# Nanobody edits against an OB-fold protein

The target was the OB-fold nucleic acid binding domain-containing protein from Paracoccaceae.

Target sequence: MKKAILTSLSLAFPGMAFANLTIADLQPETQVTISGIVDRITDEDTFVLRDDSGEVEIYLGPNLVPVAVGSAVTVSGIVDDGLKLEIYAQSLETSEGETFTFQHDYN

Starting nanobody, numbered sequentially: QVQLVESGGGLVQPGGSLRLSCVASGFKSGKRRMNWFRQAPGKEREFVAGVSPFGGGTYYADSVKGRFTVSRDDAKNTVYLQMNSLKPEDTGVYYCKRIDMQKGIALWGQGTQVTVSS

Predicted structure:
Amino acid sequence: MKKAILTSLSLAFPGMAFANLTIADLQPETQVTISGIVDRITDEDTFVLRDDSGEVEIYLGPNLVPVAVGSAVTVSGIVDDGLKLEIYAQSLETSEGETFTFQHDYN
Amino acid sequence: QVQLVESGGGLVQPGGSLRLSCVASGFKSGKRRMNWFRQAPGKEREFVAGVSPFGGGTYYADSVKGRFTVSRDDAKNTVYLQMNSLKPEDTGVYYCKRIDMQKGIALWGQGTQVTVSS
């Protein structure tokens, strides 16, 4: 099923074909999708995602971190600012294709 | 409807103390990180302090460390900011904030005025 060559044609531009938004590019109060490595787990519901440009805290609400340190993941969520930027994760996909969706309990 | 309401502001002399409250209604504040920001006239809003749910800790801007303490009472859907050793530069409108995950936007309270003046 890896014959989706047509969808990658517009993405085959040199050096930027599959570049996702980087952590350094994050802006508060935006919806983002960002990829990186789980660098460390800082709380039962929080981990640090790292890419080449930096790191950002990923907050899962009332949900446990479902992946291990070292996992390659793609996180979708909302950027919030405080002391530093963080992402309220709505979903996470592993490099193996497993998808986790996080419910933030109310409203 | 969901809303945040701040209270406890007022006029105080330098060195004094105030305790601000942020009461959440229409949702439970205990499941979200809650942040305090402040805005002085003619300045941008700046982060002051934040508290995470689930024992995840508290966070402070350098300018308030050691003087301010943020806490939460989840049974009352309330976040507090205890402000001690107040200085004139602490003057401003204090807001609490959280993310509204359904709308994908920040939810801000209306603010409470703190004035530190001799």
């Amino acid at each position: 099923m890896k014959k989706a060559i047509l969808t990658s044609l517009s993405l085959a531009f040199p050096g930027m074909a599959f570049a996702n938004l980087t952590i350094a590019d994050l802006q508060p109060e935006t919806q983002v999708t960002i990829s990186g490595i789980v660098d460390r787990i800082t709380d039962e519901d929080t981990f640090v995602l790292r890419d080449d440009s930096g790191e950002v805290e990923i907050y899962l609400g009332p949900n446990l971190v479902p992946v291990a340190v070292g996992s390659a993941v793609t996180v979708s969520g909302i950027v919030d600012d405080g002391l530093k930027l963080e992402i309220y994760a709505q979903s996470l996909e592993t490099s193996e294709g497993e998808t986790f969706t996080f419910q933030h309990d109310y409203n | 409807q969901v809303q945040l309401v701040e209270s406890g502001g007022g006029l105080v002399q330098p060195g004094g103390s105030l305790r601000l409250s942020c009461v959440a209604s229409g949702f439970k504040s205990g499941k979200r990180r809650m942040n305090w920001f402040r805005q002085a006239p003619g300045k941008e809003r700046e982060f002051v302090a934040g508290v995470s749910p689930f024992g995840g800790g508290t966070y402070y801007a350098d300018s308030v460390k050691g003087r301010f303490t943020v806490s939460r009472d989840d049974a009352k859907n309330t976040v507090y900011l205890q402000m001690n050793s107040l200085k004139p530069e602490d003057t401003g409108v204090y807001y609490c904030k959280r993310i509204d995950m359904q709308k994908g936007i920040a939810l801000w309270g209306q603010g409470t005025q703190v004035t530190v003046s001799s």

All structures and binding changes were computed predictions, not laboratory observations.

## The acidic patch and its flanks

Trial 1 made N35K+Q102R. N35 in CDR1 had only grazed target D80, D81 and G82, and Q102 in CDR3 had rested against target N107. Predicted binding went up, and the variant became the parent sequence. K35 formed salt bridges with target D80 and E86 and hydrogen-bonded to the D81 backbone, while R102 hardly reached N107. A positive charge among these acids probably helped, though the edits were not separated.

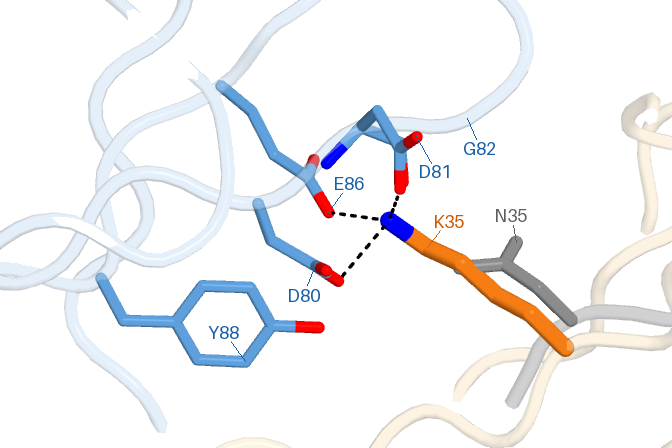
N35K beside target D80, D81 and E86, with the old side chain gray, the new one orange and target residues blue. Only one of the repeated predictions is pictured each time, with dashes for its possible hydrogen bonds; only those that persist from model to model count as bonds in the text.

Trial 2 made R33D+M101F. R33 in CDR1 had paired with target E57 and E86 and touched target Y59; M101 in CDR3 had contacted target I78, Y88, Q90 and H104. The variant was predicted to bind far worse. It could not be placed reliably, leaving both the charge reversal and the rigid ring as possible causes.

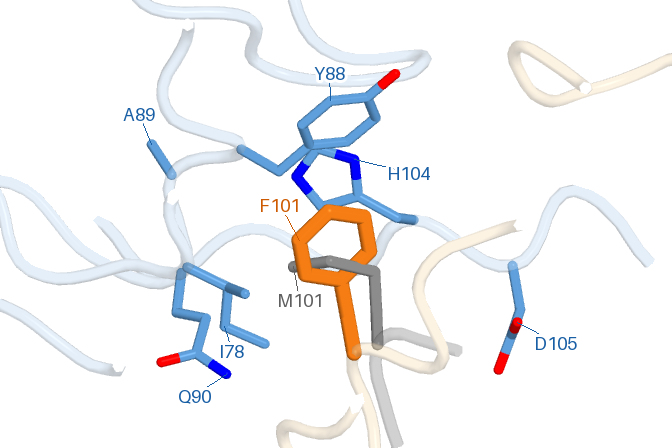
M101F among target I78, Y88, Q90 and H104.

Trial 3 made K35Q, replacing the lysine that held target D80, D81 and E86. The computed result was a large loss of binding. No dependable structure emerged, but glutamine can hydrogen-bond and carries no charge, which suggested that the charge mattered.

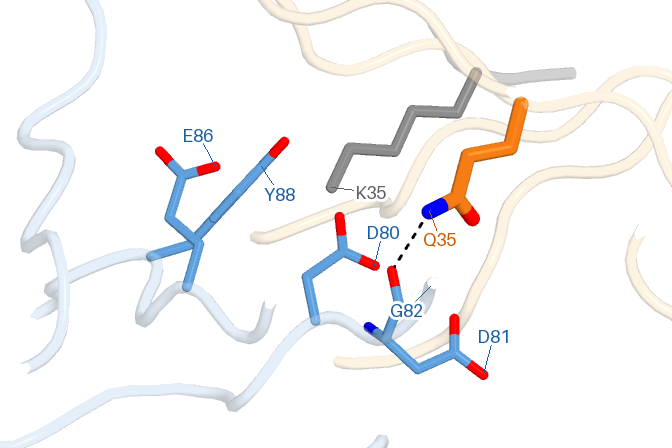
K35Q beside target D80, D81 and E86.

Trial 4 made F54H+K97R. F54 in CDR2 had leaned on target Y106, and K97 in CDR3 had formed salt bridges with target D80 and D81. In predicted binding, the variant underperformed the parent sequence. Its placement was uncertain, so contacts offered no explanation.

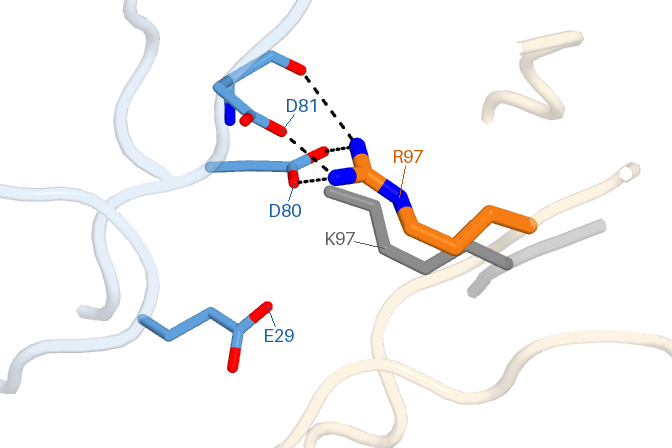
K97R near target E29, D80 and D81.

## CDR3 and the edges of the site

Trial 5 made F54H+G104I. F54 had contacted target Y106, and G104 in CDR3 had brushed target I78. The modelled interaction was stronger than that of the parent sequence, and both edits were kept. I104 settled against target Q31, I78 and Q90, its backbone hydrogen-bonding to Q31, while H54 only grazed target D45. The added nonpolar surface was the likelier benefit. Since F54H was tolerated here, K97R became the main suspect in trial 4.

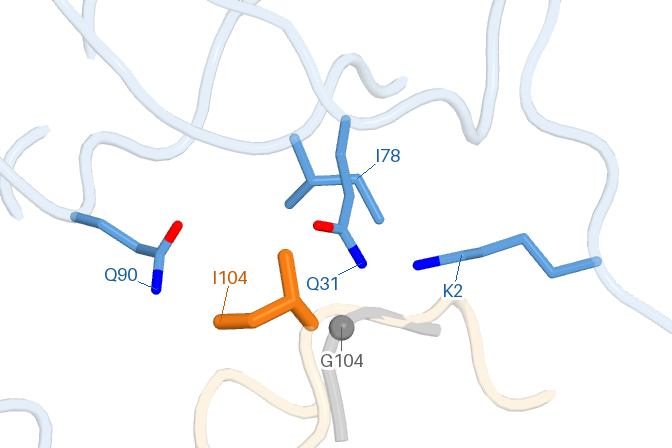
G104I beside target Q31, I78 and Q90.

Trial 6 made K28T+R32N in CDR1. K28 had lacked a steady partner, and R32 had lightly touched target D105 and Y106. The pair impaired predicted binding. N32 hydrogen-bonded to D105, and T28 skimmed Y106. Binder R98 gained a salt bridge to D105, but binder D100 also approached that acid, and I104 lost its bond to target Q31. Removing positive charges near an acidic target may have been costly.

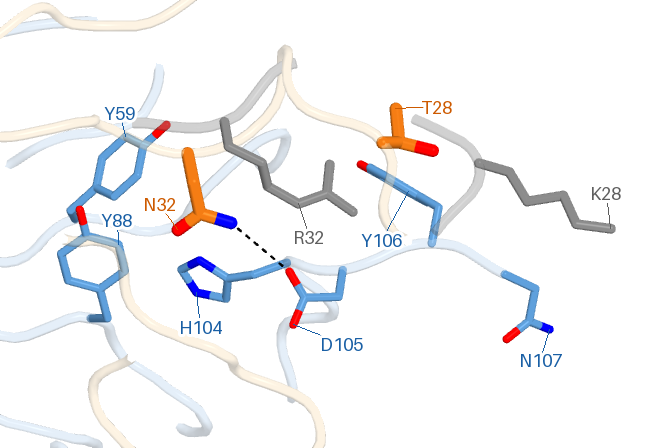
K28T+R32N near target H104, D105 and Y106.

Trial 7 made A106W in CDR3, where alanine had sat against target E29. Predicted binding went down sharply. W106 reached target E29, T30 and I78 and hydrogen-bonded to D80, but binder M101 left target Q90, I104 lost its bond to target Q31, and W108 stopped resting against E29. The bulky ring probably dislodged its neighbours.

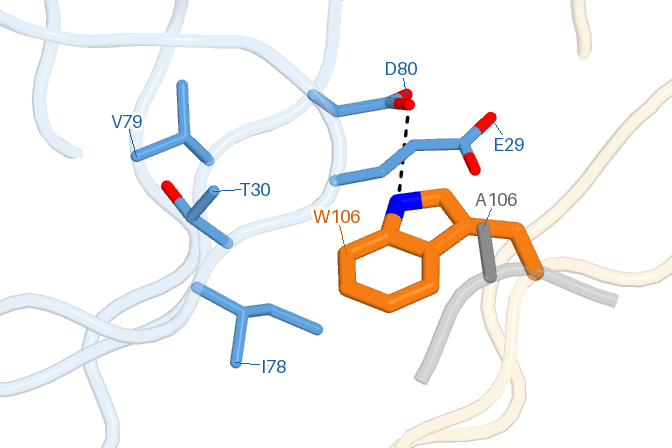
A106W among target E29, T30, I78 and D80.

Trial 8 made I104Y, replacing the isoleucine that lay across target Q31, I78 and Q90. The variant was predicted to bind worse. Y104 still touched Q31 and Q90 and hydrogen-bonded to the latter, but gave up I78 and the backbone bond to Q31. A compact aliphatic side chain seemed to fit better.

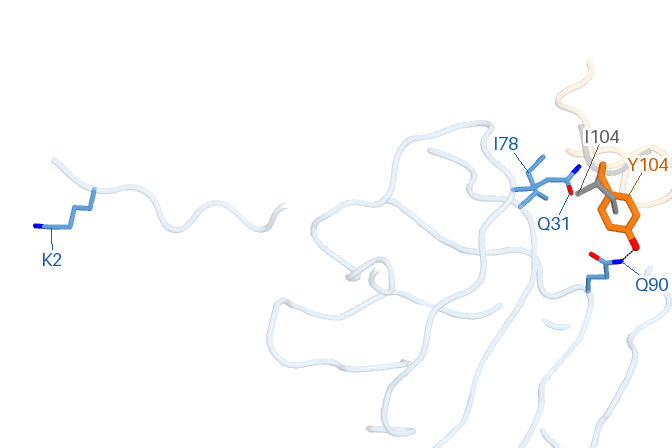
I104Y beside target Q31, I78 and Q90.

Trial 9 made K97R+A106W. K97 had paired with target D80 and D81, and A106 had touched target E29. The computed result was a large loss of binding. No trustworthy arrangement was found, and because A106W alone had been very damaging, arginine's share was unclear.

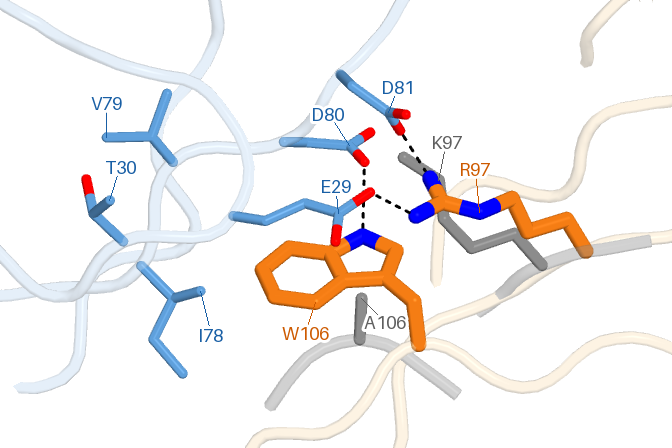
K97R+A106W near target E29, I78, D80 and D81.

Trial 10 made K97R+I99V in CDR3. K97 had bridged target D80 and D81, and I99 had pressed against target D80 and Y88. Predicted binding fell far below that of the parent sequence. The complex could not be modelled with confidence. Arginine's broader tip may have fitted poorly despite keeping the charge, and the shorter valine may have left a gap.

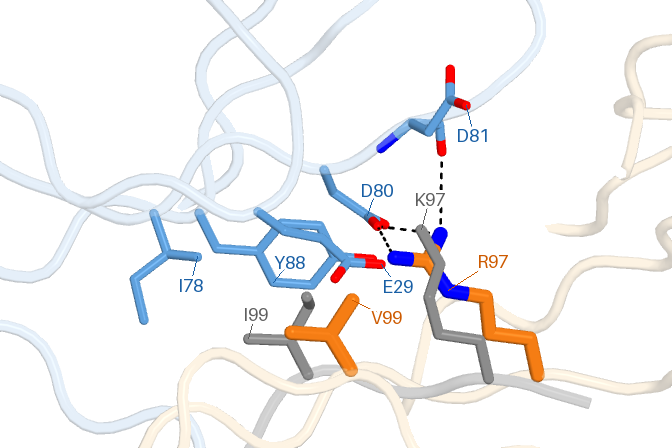
K97R+I99V near target D80, D81 and Y88.

Trial 11 made G56Q+I99L. G56 in CDR2 had made no lasting contact, while I99 had touched target D80 and Y88. The modelled interaction was weaker than that of the parent sequence. Q56 found no partner and L99 added target I78, but binder I104 left target Q31 and W108 lost its hydrogen bond to target E29. Leucine's different branching may have shifted CDR3, although losing glycine's flexibility could also have mattered.

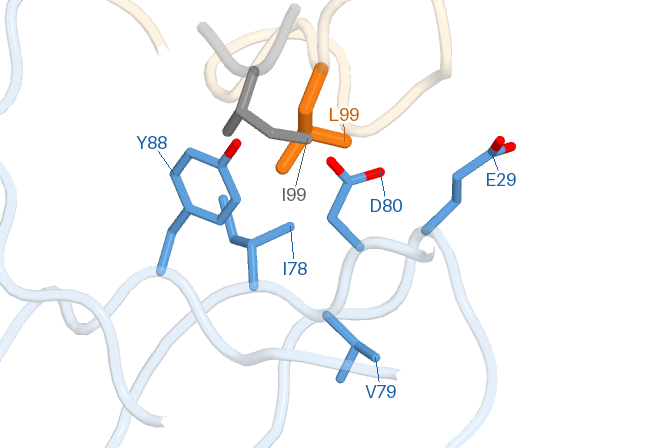
I99L among target I78, D80 and Y88.

Trial 12 made I105T in CDR3, where isoleucine had scarcely touched target I78. The edit impaired predicted binding. T105 hydrogen-bonded to target E29, while binder W108 lost its own bond to E29, I104 lost its bond to target Q31, and M101 left target Q90. The new bond apparently did not repay those losses.

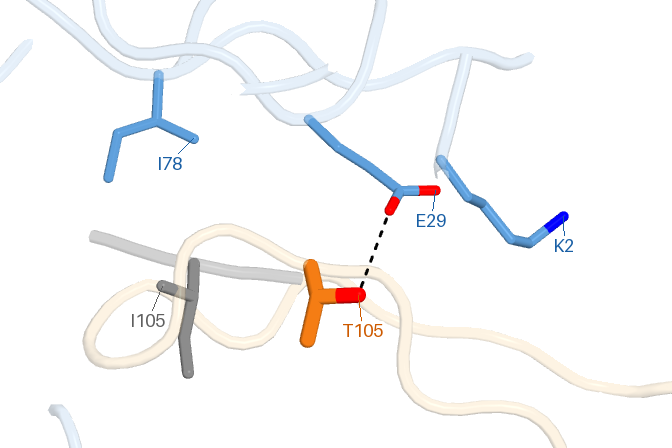
I105T near target E29 and I78.

Trial 13 made R102D at a CDR3 position with no stable target contact. Predicted binding went up, and the edit joined the parent sequence. D102 had no steady partner either, so contacts did not explain the gain. An effect on loop shape was one possibility.

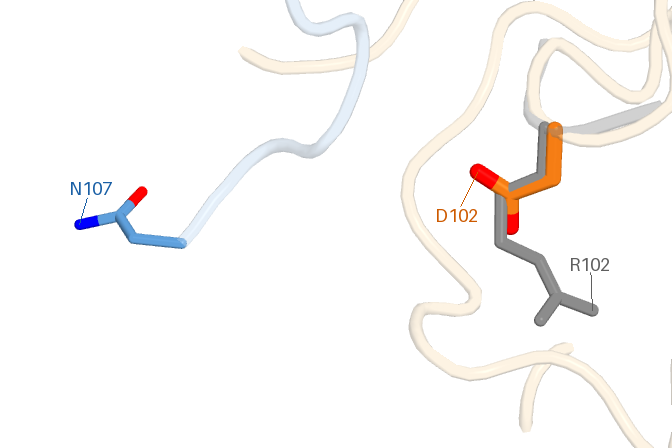
R102D near target N107.

## Around target E86 and Y88

Trial 14 made Y59R+K97V. Binder Y59 in CDR2 had rested on target L83, and K97 had paired with target D80 and D81. The variant was predicted to bind far worse. R59 formed salt bridges with target E57 and E86, but V97 held nothing and binder K35 lost E86. The new charge pairs probably could not replace those of the lysines.

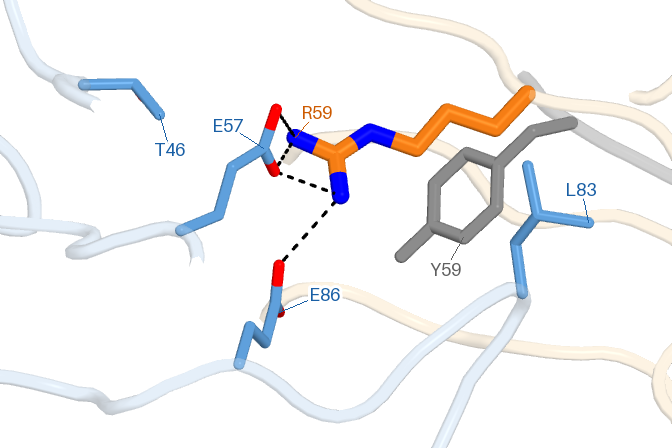
Y59R near target E57, L83 and E86.

Trial 15 made R32Y+I99F. In this parent sequence, R32 had bonded to target D105 and the target H104 backbone, and I99 had contacted target I78, D80 and Y88. The computed result was a large loss of binding. Y32 had no lasting partner, F99 lost Y88, and binder K97 lost its salt bridge to target D81. Either the missing charge or crowding by phenylalanine could have been responsible.

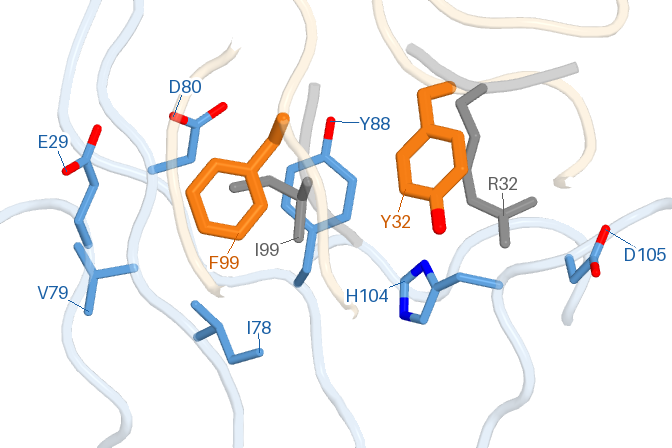
R32Y+I99F near target D80, Y88, H104 and D105.

Trial 16 made K35R+I105Q. K35 had held target D80, E86 and the D81 backbone, and I105 had brushed target I78. In predicted binding, the variant greatly underperformed the parent sequence. R35 kept both salt bridges but traded the backbone bond for a hydrogen bond to target Y88, while Q105 still brushed I78. These modest changes did not explain so large a drop; arginine's bulk or another polar residue at 105 may have contributed.

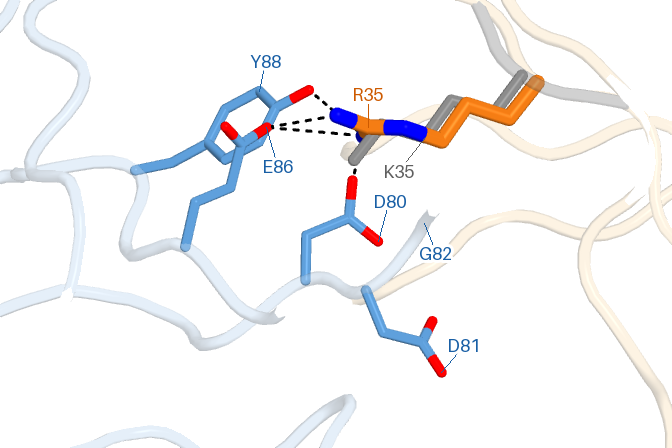
K35R among target D80, D81, E86 and Y88.

Trial 17 made R33D alone. R33 had lain against target Y59 and Y88 and paired with target E86. The modelled interaction roughly matched that of the parent sequence, and the edit was not kept. D33 hydrogen-bonded to Y88, and binder P53 and H54 picked up target Y59, perhaps compensating. This pointed to M101F as the problem in trial 2, although the parent sequence had since changed.

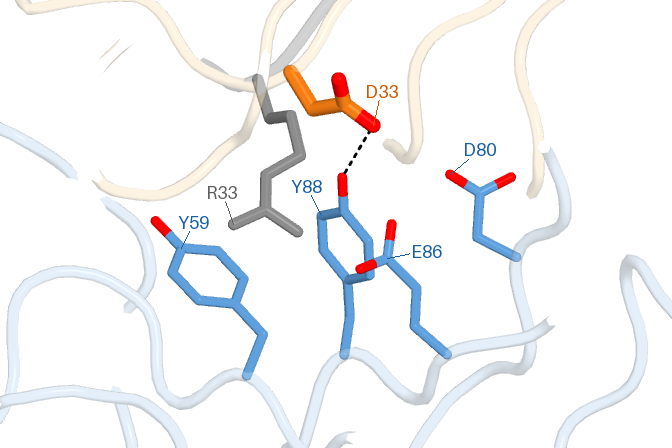
R33D near target Y59, E86 and Y88.

## The whole interface

The best design carried N35K+F54H+Q102D+G104I and was predicted to bind far better than the starting nanobody, with a confidently modelled interface.

Final sequence: QVQLVESGGGLVQPGGSLRLSCVASGFKSGKRRMKWFRQAPGKEREFVAGVSPHGGGTYYADSVKGRFTVSRDDAKNTVYLQMNSLKPEDTGVYYCKRIDMDKIIALWGQGTQVTVSS

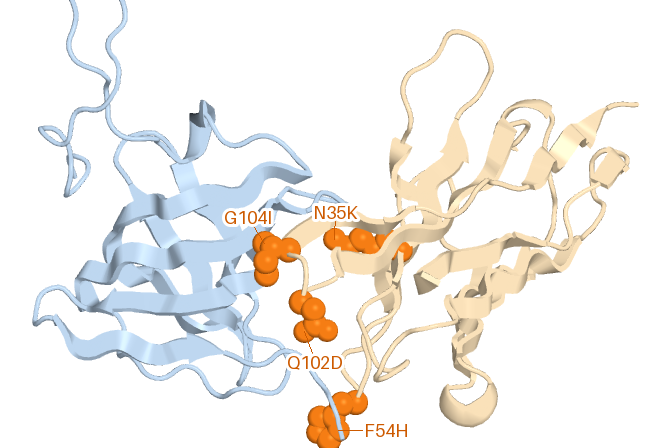
The final complex, with the target pale blue, the binder pale orange and side chains that differ from the start as orange spheres.

The predictions favored lysines at binder positions 35 and 97, facing the target's acidic D80, D81 and E86. Beside them, they favored nonaromatic, hydrophobic I99, M101 and I104 over target I78, Y88 and Q90, with the I104 backbone bonded to target Q31. They also favored a small residue at binder position 106 and isoleucine at 105, aspartate over arginine at 102, and, less certainly, R32 facing target D105. Position 33 tolerated a charge reversal.

The changes to avoid, by these predictions, were removing either lysine's charge and placing aromatic rings at 104 or 106. Rings at 99 or 101 and arginine at 35 or 97 also fared poorly, though only tested alongside other edits. New contacts repeatedly failed to help when they came at the expense of those CDR3 already made.